# Varying a nanobody against a HicB family protein

Our target is a putative RNase H-like HicB family nuclease.

Target sequence: MREYLVIFERAADGGWGAYAPDLPGLGVVGDTREEADTLIREGIALHIAGLHEDGLPIPEPVTTAERIAIAA

Starting nanobody, numbered sequentially along the chain: QVQLQESGGGLVQAGGSLRLSCTTSGFNSNRPFLSWFRQAPGEEREFVGAISESIGFTDYADSVKGRFTISRDNAKNTFYLQMNSLKTEDTAVYYCAASQLFTSPDLGLRNYKYWGQGTQVTVSS

Folding the sequences together gives this model.
Amino acid sequence: MREYLVIFERAADGGWGAYAPDLPGLGVVGDTREEADTLIREGIALHIAGLHEDGLPIPEPVTTAERIAIAA
Amino acid sequence: QVQLQESGGGLVQAGGSLRLSCTTSGFNSNRPFLSWFRQAPGEEREFVGAISESIGFTDYADSVKGRFTISRDNAKNTFYLQMNSLKTEDTAVYYCAASQLFTSPDLGLRNYKYWGQGTQVTVSS
């Protein structure tokens, strides 16, 4: 089982985008965080199936993320 | 009900420029990926480029990079394809499509339910 990091971004107009840094060329947009979550899960599966069908290597999930607290 | 309509096609000489428009209506989502595709006679429909301004996303086919630019006018629900330095091989019917999901290695055609009817671009030498 592979796990890819997903980035969710709030757009200025209140919508949401999502993408996976280790799967370039995949992106989704939704009106809510929950919709973007559903779409990116579907998108990852579709993207990996497309790579497989095209005989391309499936990138390894190597990216991690962390929140760092700082005094502002 | 989602509707897409292309306009702005025509005849242009090689080296010239042309701007296509895609007017959208009926969207419930406020920021879809807009994609442009094209189809030359006897060829399969091919990806040209896609944009989503809300997440800062752009992608273009290698054959058009540096020559074509997609932009959006949110106030008019209109997307544009600016085509510069046109070549005879750019001759095709151009289609716009919209989706909440984009993936470049798959056949993006399957992810789009709604397409315009197409606008002809003819580039003469």

Every structure and binding effect here is computed, and would need to be confirmed by experiment.

## Step 1: D to I at position 106

We begin in the binder's CDR3 loop, with D to I at position 106, where the aspartate has no steady contact with the target. The variant's predicted affinity is lower than that of the running best, our starting design.

Its position on the target is uncertain, and the contacts don't explain the loss. Perhaps a hydrophobic side chain is a poor fit for this part of the loop.

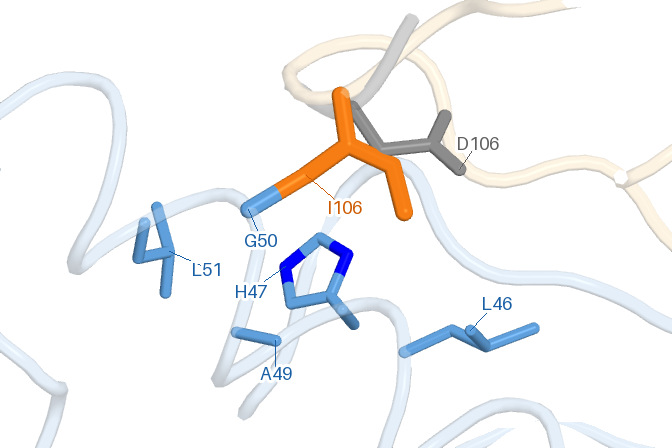
D to I at position 106, with the old side chain in gray, the new one in orange, and target residues L46, H47, A49, G50 and L51 in blue. In every panel, a dashed line is a polar contact in that particular model; a bond that most other predictions lack is treated as absent in the text.

## Step 2: F to N at position 102

Now take F to N at position 102. This CDR3 phenylalanine rests against target G25, while its backbone hydrogen-bonds to that of target G27. Carrying asparagine, the binder is expected to attach less firmly.

No reliable arrangement emerges. Glycine leaves its backbone open to a large, flat neighbor, and a small polar amide probably covers it poorly.

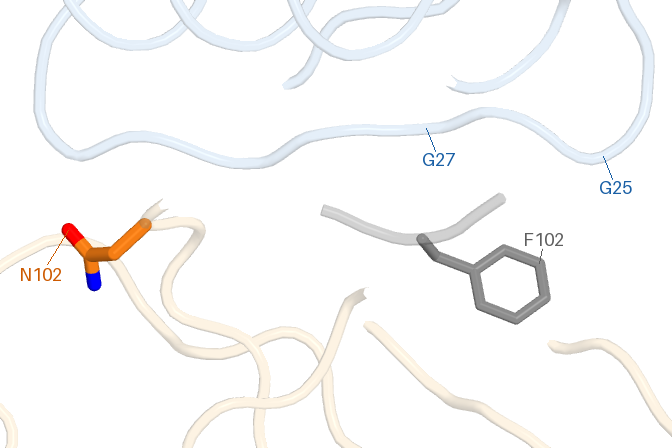
F to N at position 102, laid onto the earlier design's pose, with target G25 and G27.

## Step 3: T to L at position 103

Next door, the binder is altered by T to L at position 103, where threonine hydrogen-bonds to H47 in a target helix. Its modelled grip is thereby loosened.

We can't trust the new contacts, but leucine's side chain cannot hydrogen-bond and needs more room. Either could contribute.

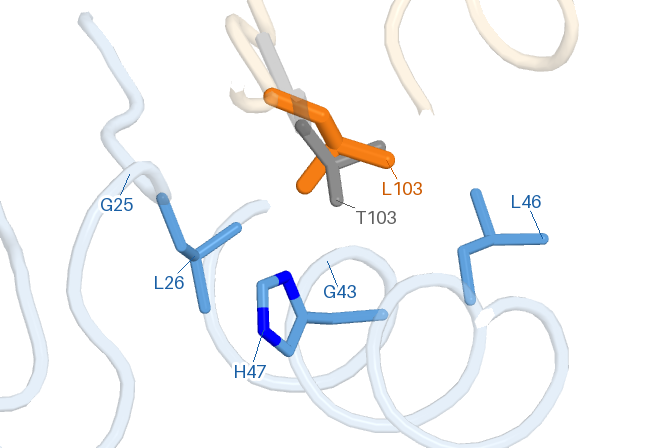
T to L at position 103, with target G25, L26, G43, L46 and H47.

## Step 4: L to Y at position 101

Consider L to Y at position 101, also in CDR3. The leucine touches both V28 in a target strand and G43 in a target helix. The predicted effect on binding, judged against the running best, is a large reduction.

The variant cannot be placed with confidence. Tyrosine's long, rigid side chain plausibly doesn't fit between strand and helix.

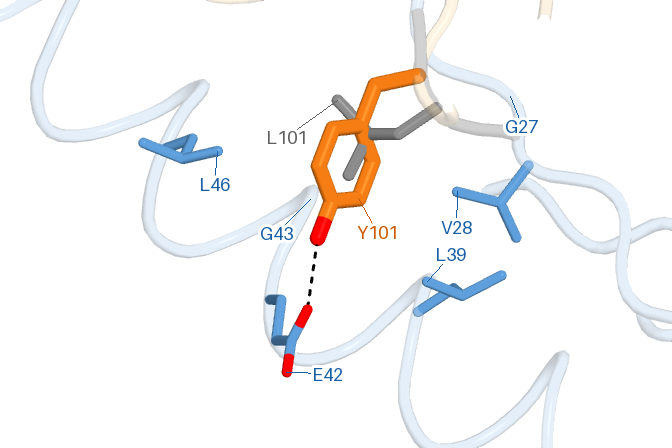
L to Y at position 101, with target V28, L39, E42, G43 and L46.

## Step 5: T to R at position 103

We return to the binder's threonine that bonds to target H47, with T to R at position 103. This variant's computed affinity is far lower than the running best's.

There is no dependable structure to inspect. Arginine can donate hydrogen bonds, so polarity alone seems insufficient; its length and charge may be hard to accommodate here.

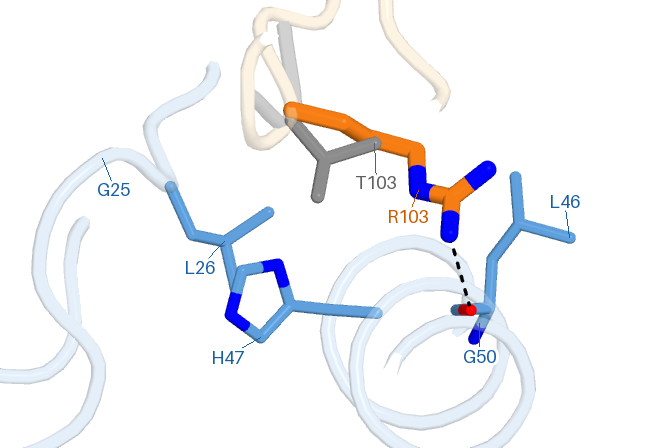
T to R at position 103, with target G25, L26, L46, H47 and G50.

## Step 6: F to W at position 33

Let's move to the binder's CDR1, with F to W at position 33. The phenylalanine lies along the target strand at G27, V28 and V29. With tryptophan there, the binder is predicted to attach less firmly.

How it would sit is unclear. Both residues are aromatic, which suggests that the trouble is the size or shape of the double ring.

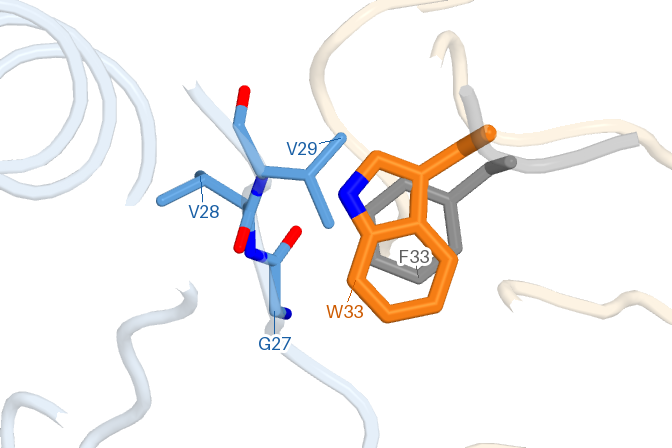
F to W at position 33, with target G27, V28 and V29.

## Step 7: L to Q at position 101

Here the binder is altered by L to Q at position 101, replacing the leucine between target V28 and G43. Its predicted grip loosens.

The geometry is again uncertain. Glutamine is close to leucine in size, so the likely cost is burying a polar amide where a hydrocarbon sits more comfortably.

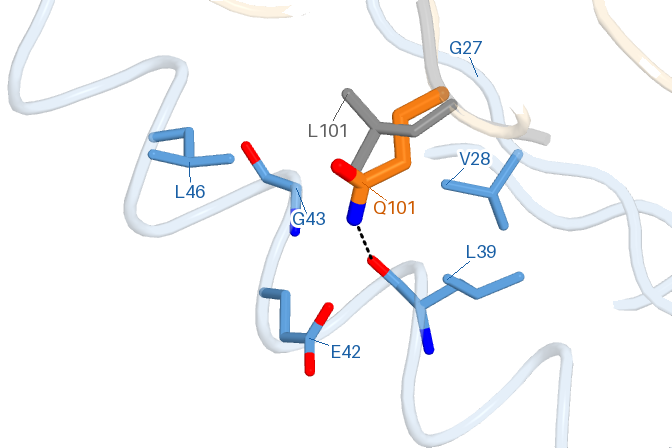
L to Q at position 101, with target V28, L39, E42, G43 and L46.

## Step 8: F to I at position 102

What about F to I at position 102? Recall that this binder residue covers target G25 and shares a backbone hydrogen bond with G27. Against the running best, the computed effect is a reduction in binding.

We get no trustworthy placement. Still, being hydrophobic appears not to be enough: a branched chain may be a poor substitute for a flat ring.

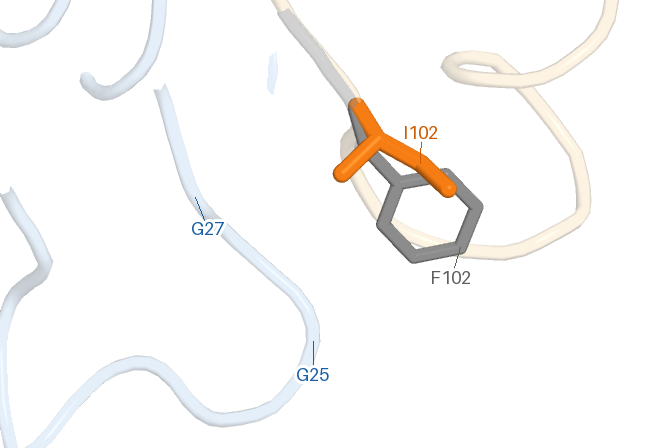
F to I at position 102, with target G25 and G27.

## Step 9: T to V at position 103

With T to V at position 103, the binder's partner for target H47 keeps its shape but trades a hydroxyl for a methyl. Predicted affinity is lower than the running best's.

The new contacts are unresolved, yet the comparison is useful. Because size hardly changes, it points to threonine's hydroxyl, and probably its hydrogen bond. The starting design remains our running best.

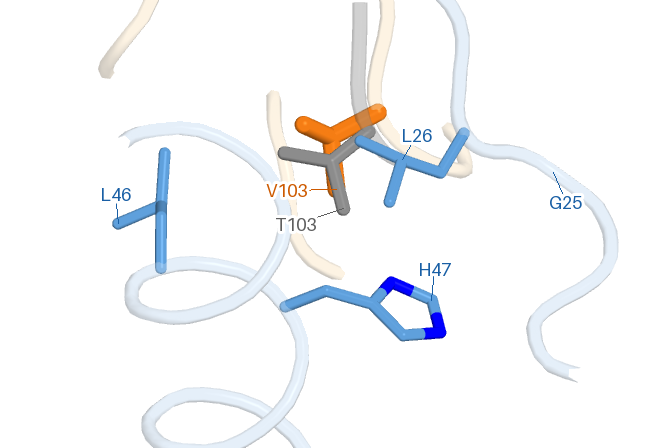
T to V at position 103, with target G25, L26, L46 and H47.

## Step 10: P to Y at position 32

Back in CDR1, we have P to Y at position 32, where proline only grazes target V29. Carrying tyrosine, the binder is expected to attach far more firmly, and this becomes the running best.

Notice that tyrosine makes just as little contact with V29. It is the binder's neighboring R31 that gains contacts, with target G30 and D31. The benefit may therefore be indirect: removing proline's backbone constraint, or adding the ring, could settle the loop differently.

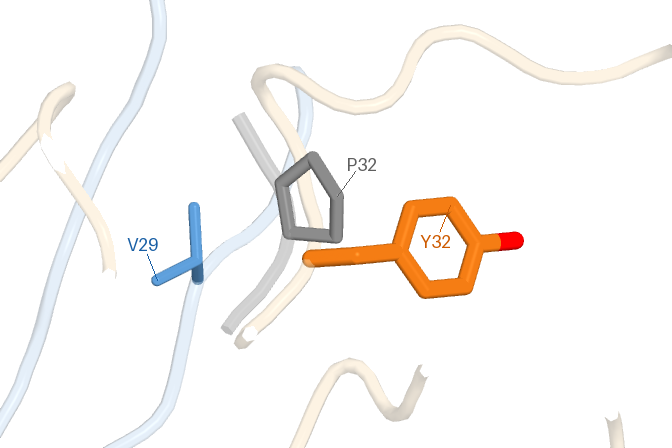
P to Y at position 32, with target V29.

## Step 11: F to Q at position 102

With Y32 carried forward, the binder is altered by F to Q at position 102, the residue that meets target G25 and G27. Its modelled grip is greatly loosened.

Glutamine keeps the backbone bond to G27 but loses the contact with G25, and binder R31 loses a hydrogen bond to the backbone of target D13. Together with asparagine and isoleucine, this suggests that the ring supplies something the backbone bond alone cannot.

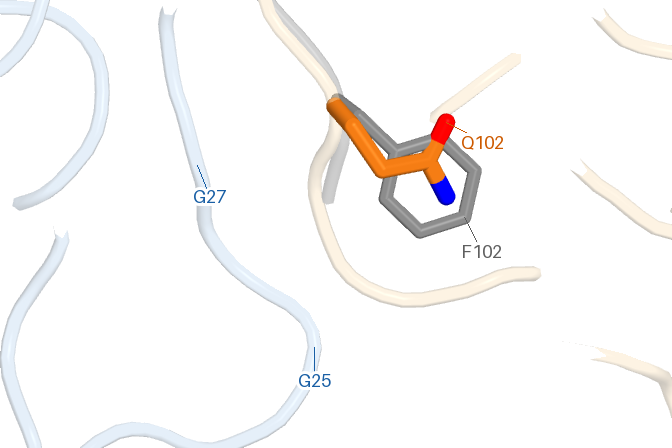
F to Q at position 102, with target G25 and G27.

## Step 12: Q to W at position 100

Next comes Q to W at position 100, in CDR3. The glutamine hydrogen-bonds to the backbone of target V29 through both its own backbone and its side chain. It also bonds to target E35 and touches L39. The predicted effect is a large reduction in binding.

No convincing complex emerges. Tryptophan is bulky and lacks the amide's paired donor and acceptor, so it probably cannot sustain that network.

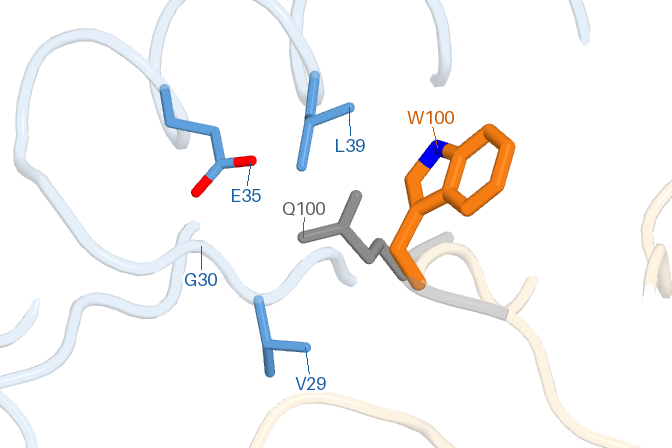
Q to W at position 100, with target V29, G30, E35 and L39.

## Step 13: R to K at position 31

Now consider R to K at position 31, in CDR1. The arginine forms salt bridges with target D13 and D31, bonds to the D13 backbone, and leans against G30 and D31. The variant's computed affinity is lower than the running best's.

Lysine keeps its contact and salt bridge with D31 but lets go of D13 and G30. The charge is unchanged, so arginine's broad, forked tip is probably what allows it to engage both aspartates.

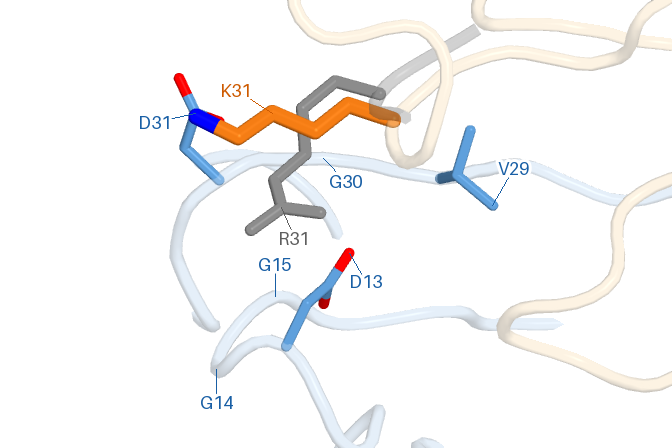
R to K at position 31, with target D13, G14, G15, V29, G30 and D31.

## Step 14: F to L at position 33

The mutation F to L at position 33 replaces the binder's ring over target G27, V28 and V29. Carrying leucine, the binder is predicted to attach far less firmly.

We can't say where it would sit. Leucine is hydrophobic but smaller, and may cover too little of the strand. With tryptophan also losing, this looks like a matter of close fit.

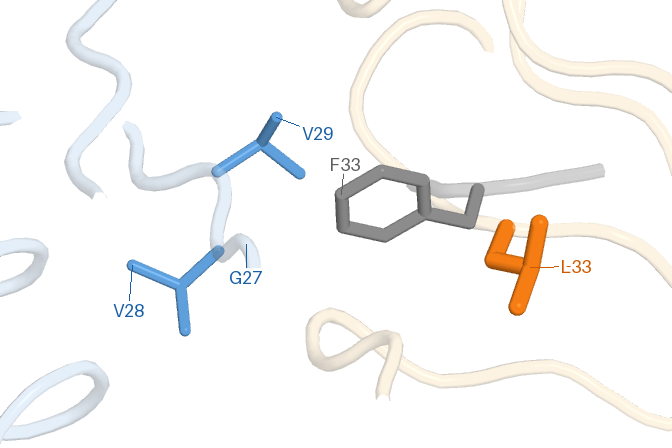
F to L at position 33, with target G27, V28 and V29.

## Step 15: Q to F at position 100

The binder is now altered by Q to F at position 100, where glutamine bonds to target V29 and E35 and touches L39. Its predicted grip slackens sharply.

The bound arrangement is uncertain. Phenylalanine offers no side-chain hydrogen bonds, and, as with tryptophan, aromatic bulk apparently cannot replace the amide.

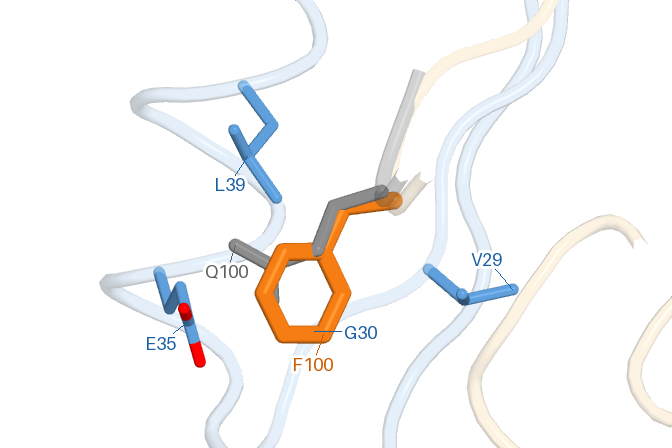
Q to F at position 100, with target V29, G30, E35 and L39.

## Step 16: P to T at position 105

Further along CDR3 is P to T at position 105. The proline sits against the target helix at H47, G50 and L51. The computed effect on binding is an improvement, so T105 joins Y32 in the running best.

Threonine retains G50 and L51 but gives up H47. Meanwhile, binder D106 gains a backbone hydrogen bond to target D54, and binder L107 gains contact with target L46 and A49. Plausibly, releasing the proline lets these neighbors lie closer along the helix.

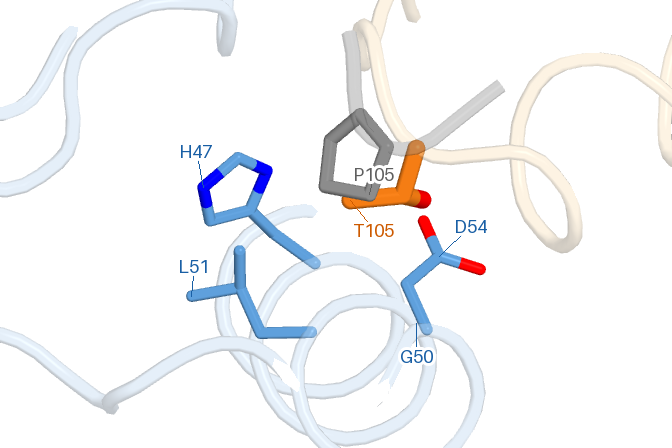
P to T at position 105, with target H47, G50, L51 and D54.

## Step 17: L to I at position 101

Take L to I at position 101, where the binder's leucine currently touches target V28, G43 and L46. The variant's predicted affinity is higher than the running best's, and we carry it forward.

Isoleucine keeps V28 and G43 and exchanges L46 for L39 and E42, while binder I55, in CDR2, picks up contact with target V29. Unlike tyrosine or glutamine, it preserves both size and hydrophobicity. Moving the branch point seems to fit this space better.

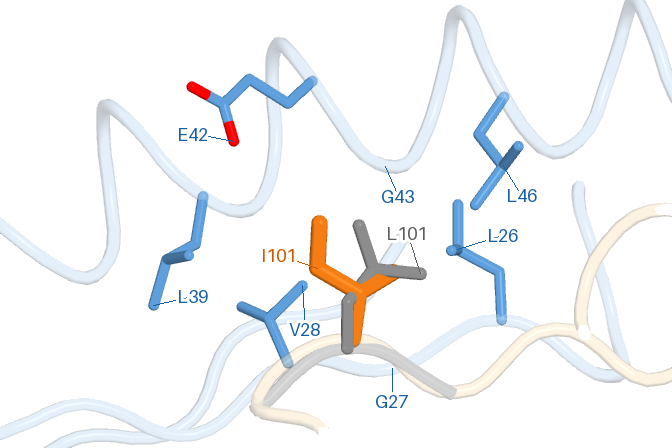
L to I at position 101, with target V28, L39, E42, G43 and L46.

## Step 18: F to R at position 33

We turn to F to R at position 33, again replacing the binder's ring against target G27, V28 and V29. Carrying arginine, the binder is expected to attach far less firmly, so the running best stands.

The arginine finds no lasting partner on the target. Binder R31 also loses its close fit against target G30 and D31, and binder S54 its hydrogen bond to target D13. A flexible, charged chain probably suits this nonpolar patch poorly, and the disturbance seems to spread.

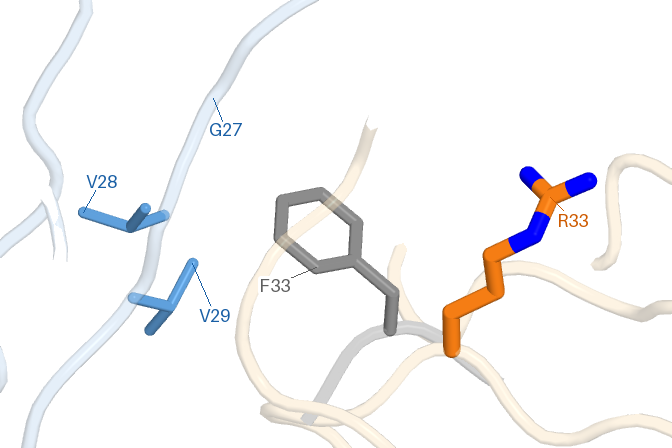
F to R at position 33, with target G27, V28 and V29.

## What this target wants from a binder

The best design overall combines P to Y at position 32, L to I at position 101 and P to T at position 105. It is predicted to bind far better than the start, with a confidently modelled interface.

Its sequence is: QVQLQESGGGLVQAGGSLRLSCTTSGFNSNRYFLSWFRQAPGEEREFVGAISESIGFTDYADSVKGRFTISRDNAKNTFYLQMNSLKTEDTAVYYCAASQIFTSTDLGLRNYKYWGQGTQVTVSS

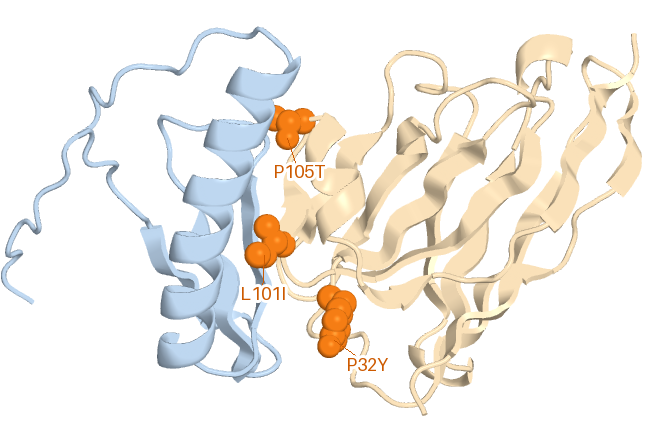
The whole final complex, with the target in pale blue, the binder in pale orange, and the side chains that differ from the start as orange spheres.

The predictions favor a CDR3 that hydrogen-bonds to the target backbone at V29, G27 and G25, through binder positions 100, 102 and 104. Along that stretch, they prefer glutamine's amide at 100, a compact hydrophobic chain at 101, especially isoleucine, phenylalanine's flat ring at 102, and threonine's small, hydroxyl-bearing side chain at 103.

In CDR1, they favor phenylalanine at 33 over the target strand, and arginine at 31 spanning target D13 and D31. Tyrosine at 32 and threonine at 105 outrank proline, apparently by helping their neighbors, and aspartate at 106 outranks isoleucine.

They argue against aromatic bulk at 100 and 101, glutamine at 101, removing the ring at 102, and hydrophobic or long, charged replacements at 103. At 33, larger, smaller and charged alternatives all fare worse, and at 31, lysine's matching charge is not enough. In these predictions, a side chain's shape matters alongside its chemistry.